The surface this binder covers is an exposed strand on the sheet of an acylphosphatase from Verrucomicrobiota. It offers backbone hydrogen bonds, flanked by charged side chains.

The target sequence: MWVGGVEDWREKGQNCGMVAKRISYRGKVQGVGFRYSVRQIAEGFTISGHATNQPDGTVEVFLQGDREEVEGMEKEIGVSHLAGFIREANGKEVESVPGLKGFQIQ

The starting minibinder, 77 residues long: MPMVYNMFLEVVKELFPDILDSSLEPSENGEYYIIKLKLYDEGGKLQKIDVNTLKSDLEAMTKEQMKEKFRDVVAYS

Co-folded model of the target and the binder:
């Protein structure tokens, strides 16, 4: 169960509203419908981004939206049926991408 | 937890002496450790990183393995 939301970091002096997070998921995450399931979860949130298979066997998930939406979606992935496929998740808050719309599998 | 926590503190102090904030806590279900690091990179850019890794995996690391792991995680910016 994951609790690594963006809100856990002390950003009280910078309330811009929009945040972006890049998360690398490692485990049995390719060839098991992981990206599809992440996209389905994204439908329950106001999130732009993508889920991308990487050559090293990880899945990179980019989440962009309101802080509560990004935090909520990351938590939902960690409590979903996907949790059993995840051995490690490495997340980093990153710069937002202007004009990004929708959630794509790449 | 006391042994892995003391090792974590040593690793962070040795790799990132100017770190702004760090923590290591178990996940809600106890299967993972949640590690959070907040630091400035060499360009002065604030980096906020979390690592969720199986409790058993982290507890099995040597100090040098943990250093290599965190060095790699921070290098990807």
């Amino acid at each position: 169960m994951w609790v690594g939301g963006v809100e856990d970091w002390r950003e009280k002096g910078q309330n811009c509203g929009m945040v972006a997070k890049r998360i690398s998921y490692r485990g049995k995450v390719q060839g098991v419908g992981f990206r599809y399931s992440v996209r389905q979860i994204a439908e329950g949130f106001t999130i732009s981004g993508h889920a991308t298979n990487q050559p090293d066997g990880t899945v990179e998930v980019f989440l962009q939206g309101d802080r509560e939406e990004v935090e909520g979606m990351e938590k939902e992935i960690g409590v979903s049926h996907l949790a059993g496929f995840i051995r490690e998740a490495n997340g980093k808050e990153v710069e937002s991408v202007p004009g990004l719309k929708g959630f794509q599998i790449q | 937890m006391p042994m892995v926590y003391n090792m974590f503190l040593e690793v962070v102090k040795e790799l990132f002496p100017d770190i702004l904030d760090s923590s290591l806590e178990p996940s809600e279900n106890g299967e993972y450790y949640i590690i959070k690091l907040k630091l400035y990179d060499e360009g002065g850019k604030l980096q906020k990183i979390d690592v969720n890794t199986l409790k058993s995996d982290l507890e099995a690391m040597t100090k040098e393995q943990m250093k290599e792991k965190f060095r790699d995680v921070v290098a990807y910016s």

All structures and binding effects here come from computation, and none is an experimental finding.

The binder's third strand pairs with the backbone of target A89, G91 and E93. Around it, binder D50, D57 and K69 form salt bridges with target K21, R87 and E88, respectively. Each mutant is made from the baseline, the best design so far, and its mutations are kept only if it scores above that baseline.

What does N29G do in a binder loop? Computed binding stays about level. The pose shifts, but neither asparagine nor glycine keeps a steady hold on the target.

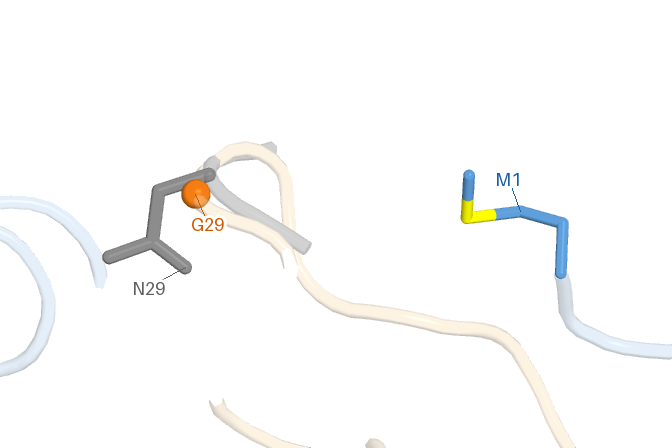
N29G and target M1, with the old side chain gray, the new one orange and target residues blue. Each close-up shows one of several predicted models, with close polar atoms joined by dashes; a bond that most other predictions lack is treated as absent in the text.

How about K48N, on the third strand? The modelled interaction gets weaker. Asparagine keeps the backbone bond to target E93 but loses lysine's salt bridge to target E11 and its contact with target W9, plausibly because it is shorter and uncharged.

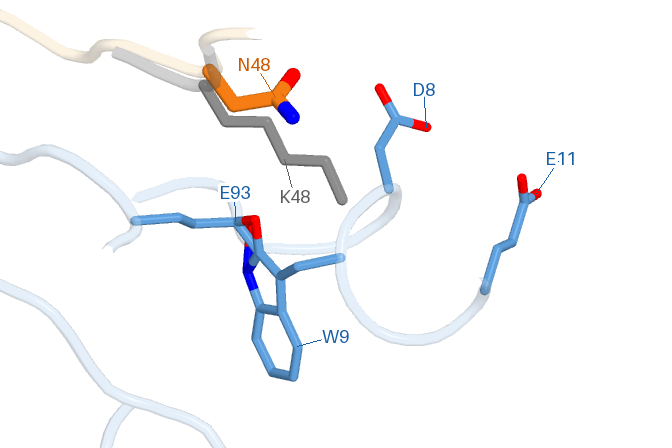
K48N with target D8, W9, E11 and E93.

What follows from E28V+K38V+K48H, spanning a loop and the second and third strands? Computed binding goes down. The valines give up contacts with target M1 and W9, H48 loses the bonds to target E11 and E93, and the pose moves. Any of these losses could contribute.

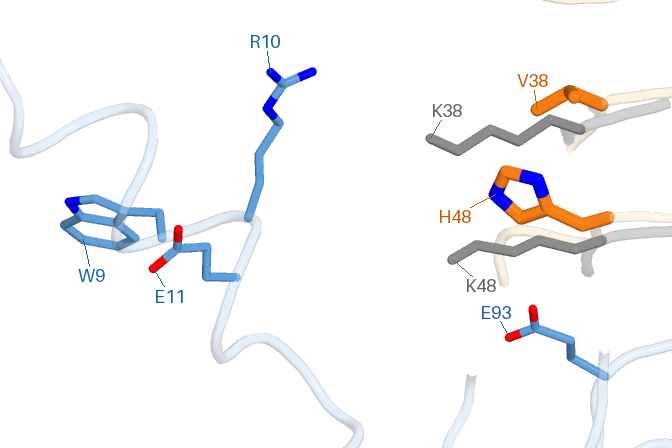
K48H and K38V with target W9, R10, E11 and E93.

Where does N52F, on the third strand, leave us? About where we were. The backbone bond to target A89 survives, while the side chain trades target W2 for target I86 and A89. The shifted pose also gains and loses contacts elsewhere, so the changes may cancel.

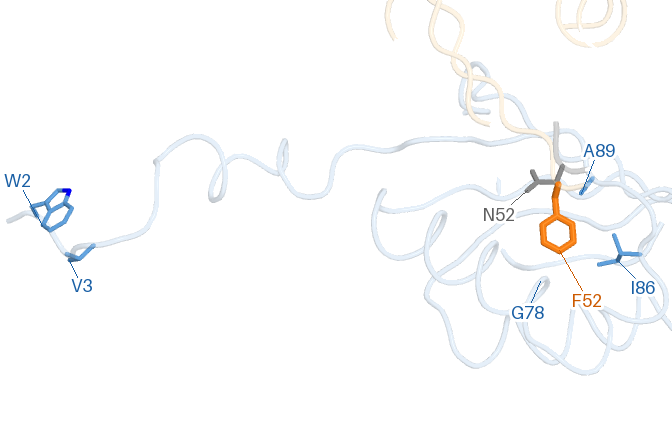
N52F with target W2, I86 and A89.

And D50H, on the same strand? It scores far below the baseline. Aspartate pairs with target K21 and bonds to the backbone of target G91. The mutant cannot be placed reliably, so losing that charge pair is a likely cause that we cannot inspect.

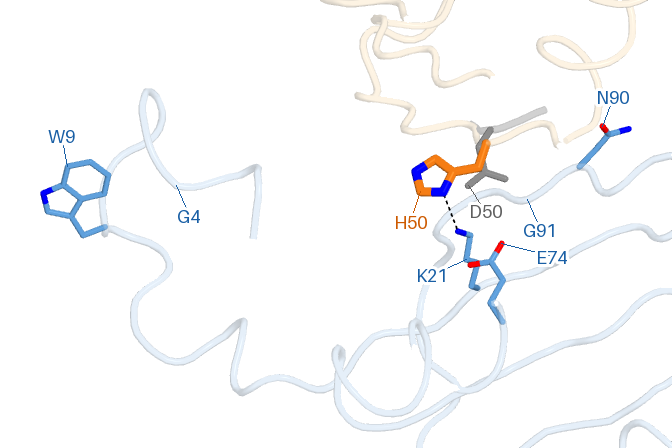
D50H with target K21, E74, N90 and G91.

What happens with T53I, further along? The modelled interaction gets much stronger, and this becomes the baseline. Threonine hydrogen-bonds to target E88 and rests against it, whereas isoleucine only rests there. A larger nonpolar group may fit better against glutamate's carbon stem, though the contacts hardly explain so large a gain.

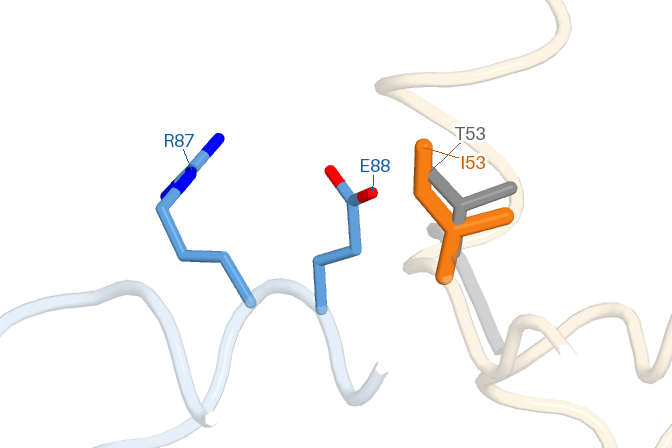
T53I with target R87 and E88.

How does L54K fare next door? It is expected to hurt. Both residues lie against target R87 and pair with its backbone, so the contacts offer no explanation. Placing a positive charge beside arginine is one possible cost.

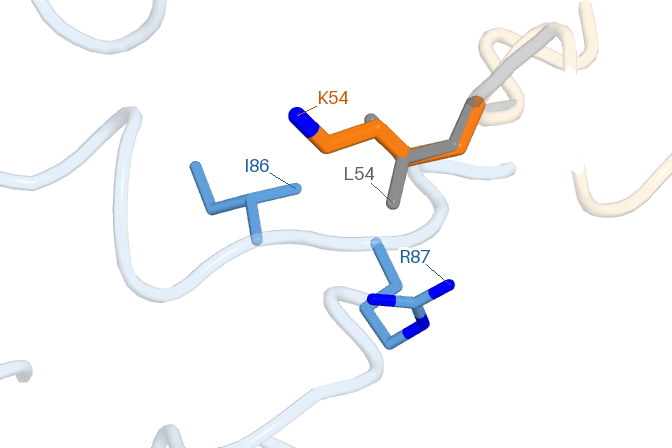
L54K with target I86 and R87.

What of K48R+L54K+K69H, which reaches into the third helix? Computed binding goes up, and all three mutations enter the baseline. R48 loses its backbone bond to target E93, K54 keeps the contacts with target R87, and H69 replaces a salt bridge to target E88 with a hydrogen bond. Binder D50 also gains a bond to target G91. Since L54K alone scores below the earlier baseline, the benefit presumably comes from its companions or from the combination.

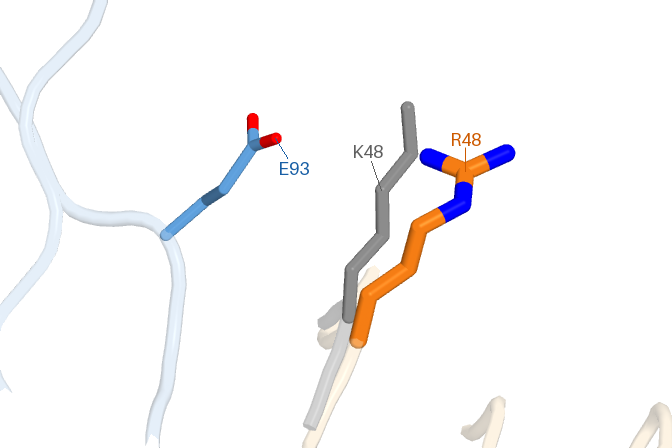
K48R with target E93.

Does S77P, at the binder's tail, change anything? The mutant scores about the same. Proline keeps the backbone hydrogen bond to target R22 and lets go of target K92, suggesting that this attachment to K92 is dispensable.

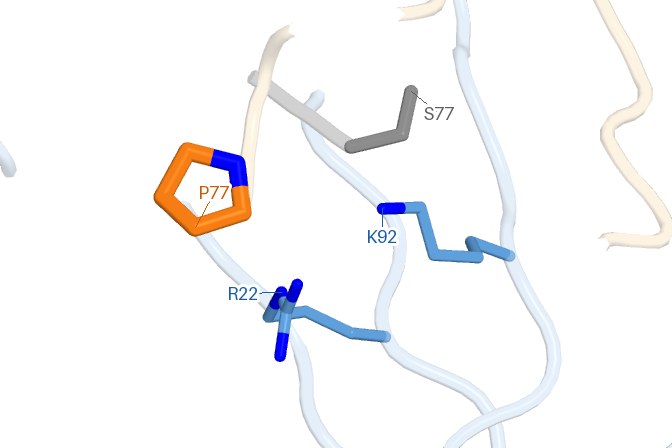
S77P with target R22 and K92, the old binder laid onto the new pose.

What about Y32Q+I53L+S56E, in the second strand, third strand and second helix? Computed binding drops sharply. Q32 loses tyrosine's hydrogen bonds to the backbone of target A83 and I86. L53 still touches target E88, while E56 loses a marginal contact with target R87. The missing tyrosine is a suspect, but binder D50 also loosens its hold on target G91.

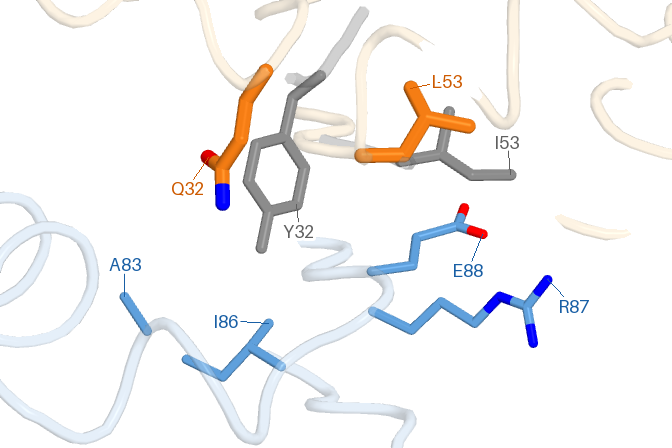
I53L and Y32Q with target A83, I86, R87 and E88.

How does Q47W+S56H+S77D compare, altering the third strand, second helix and tail? It scores below the baseline. Tryptophan stays against target K92 without glutamine's hydrogen bond, H56 makes no lasting contact, and D77 loses the tail's bonds to target R22 and K92. These polar losses may add up.

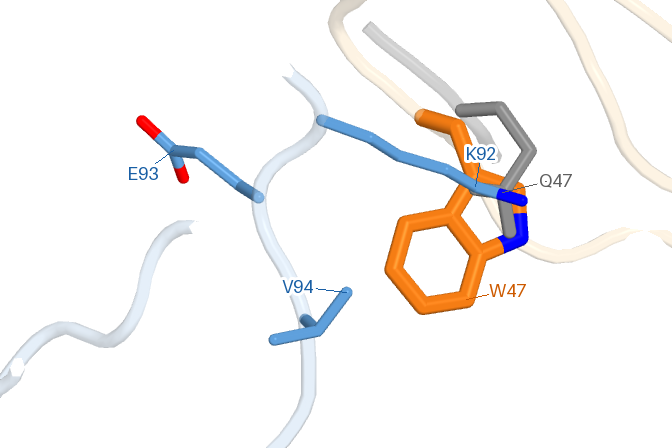
Q47W with target K92, E93 and V94.

What comes of V12M+Y76N+S77P, in the first helix, third helix and tail? The modelled interaction is essentially unchanged. Position 12 stays off the interface, Y76 only grazes target R22 to begin with, and P77 retains the backbone bond to that arginine.

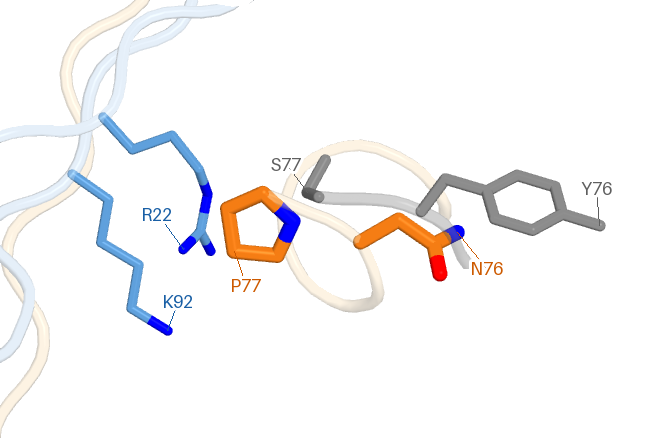
S77P and Y76N with target R22 and K92.

And L24M+Q47L+K54A, on the first and third strands? Computed binding holds roughly steady. Position 24 has no stable contact, and L47 loses the hydrogen bond to target K92. A54 preserves the backbone pairing with target R87, while binder S56 gains a bond to that arginine, perhaps compensating.

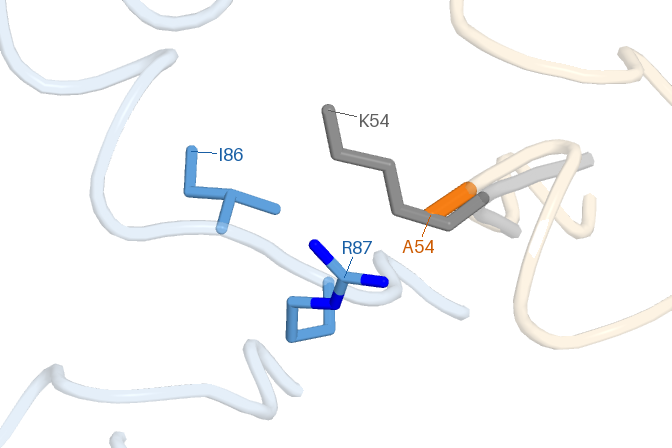
K54A with target I86 and R87.

What does D50T+K54G+D57E do across the third strand and second helix? It is expected to hurt badly. Backbone pairing persists, but T50 loses the salt bridge to target K21, and G54 no longer leans on target R87. E57 bridges to target R26 as well as R87. The lost charge pair and glycine's flexibility could each outweigh that addition.

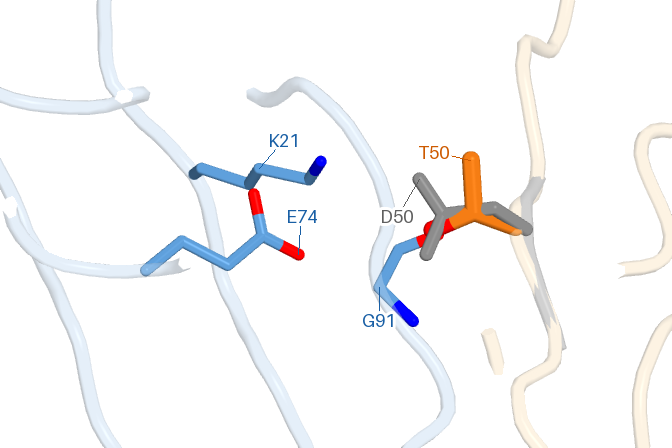
D50T with target K21, E74 and G91.

How does Q47H do by itself? The modelled interaction gets much weaker. Histidine, like glutamine, touches target K92 and hydrogen-bonds to it, so the contacts leave this result unexplained.

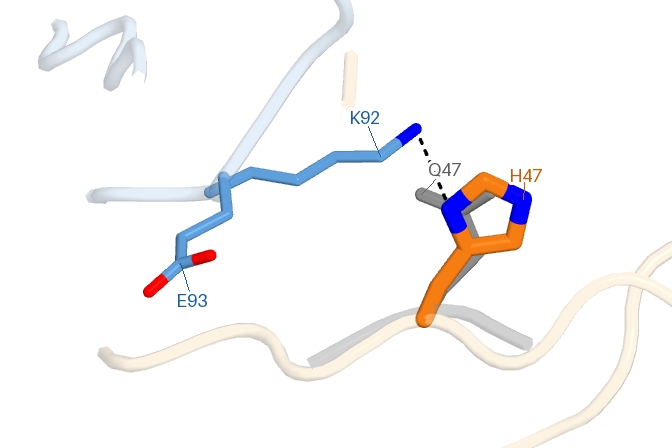
Q47H with target K92 and E93.

What about Y32E alone? It falls far below the baseline. The bonds to the backbone of target A83 and I86 vanish, and the pose shifts. Like glutamine earlier, glutamate finds no steady contact, suggesting that this site needs tyrosine's reach and hydroxyl.

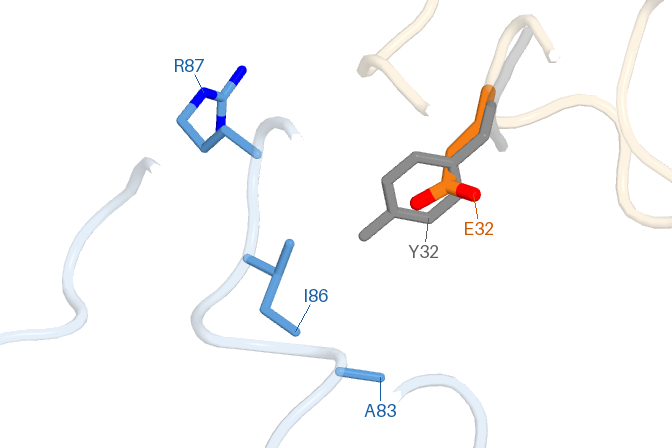
Y32E with target A83, I86 and R87.

Where does Q47Y+K54Q+H69K land? Computed binding goes down steeply. Q54 adds a hydrogen bond to target R87 and K69 restores the salt bridge to target E88, but Y47 loses the bond to target K92. Binder D50 and V51 also shed contacts. New polar bonds evidently guarantee nothing, though no single mutation can be blamed.

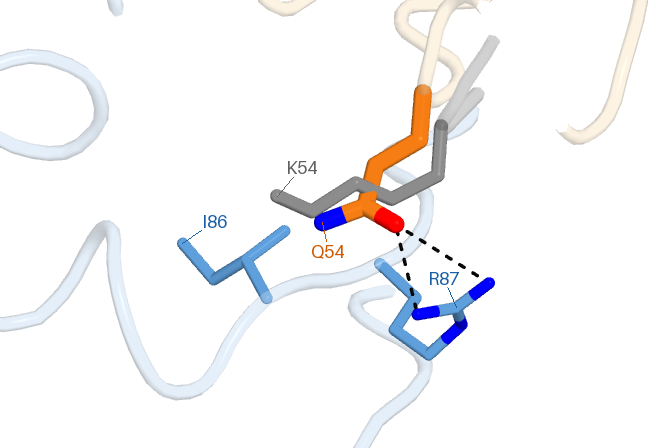
K54Q with target I86 and R87.

What should we expect of Q47R+I53R+S77Q? The modelled interaction is far weaker. The original residues engage target K92, E88 and R22, while the mutant has no trustworthy placement. Arginines near target K92 and R87 might be repelled, but that is conjecture.

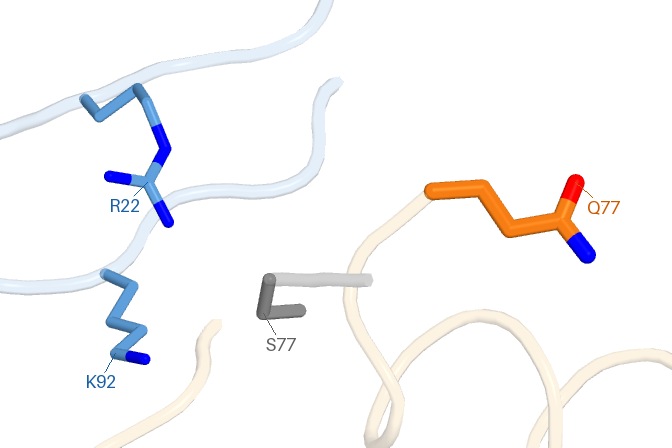
S77Q with target R22 and K92, the mutant laid onto the baseline's pose.

What does P2I do in the first helix? Computed binding hardly moves, consistent with neither residue making sustained contact with the target.

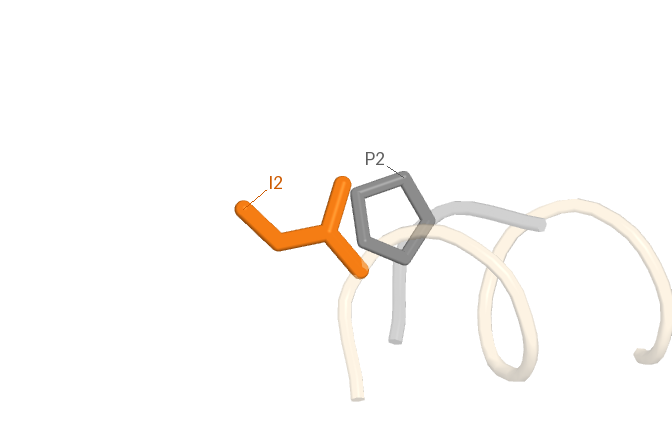
P2I, with no target residue near enough to draw.

The best design overall carries K48R+T53I+L54K+K69H. It scores far above the start, and its interface is predicted with confidence.

Its sequence: MPMVYNMFLEVVKELFPDILDSSLEPSENGEYYIIKLKLYDEGGKLQRIDVNIKKSDLEAMTKEQMKEHFRDVVAYS

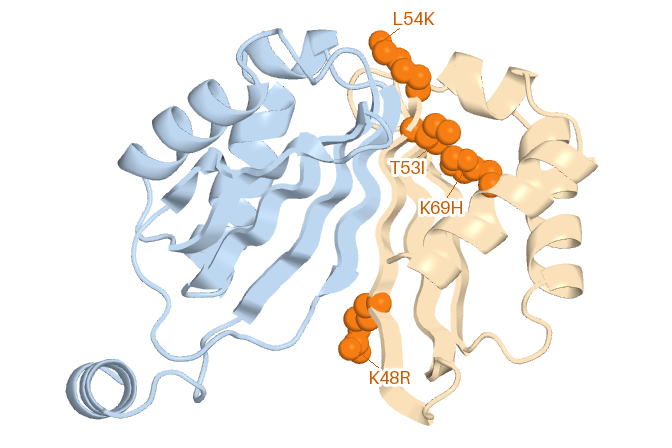
The final complex, target pale blue and binder pale orange, with side chains that differ from the start as orange spheres.

So what does this target want? The predictions favor a binder strand whose positions 50, 52 and 54 pair with the backbone of target G91, A89 and R87. They favor aspartate at 50 facing target K21, tyrosine at 32 reaching the backbone of target A83 and I86, and isoleucine at 53 against target E88, the only mutation shown to help on its own. Around this core, binder Q47 meets target K92, binder D57 and K45 pair with target R87 and E95, and binder H69 bonds to target E88.

The predictions argue against histidine at 47 or 50, glutamate at 32 and asparagine at 48. Aromatics at 47, arginine at 53 and glycine at 54 also look unfavorable, though they appear only in combinations. There is more room to vary positions away from the interface, and even 52 and 54 accept some replacements that preserve the backbone pairing.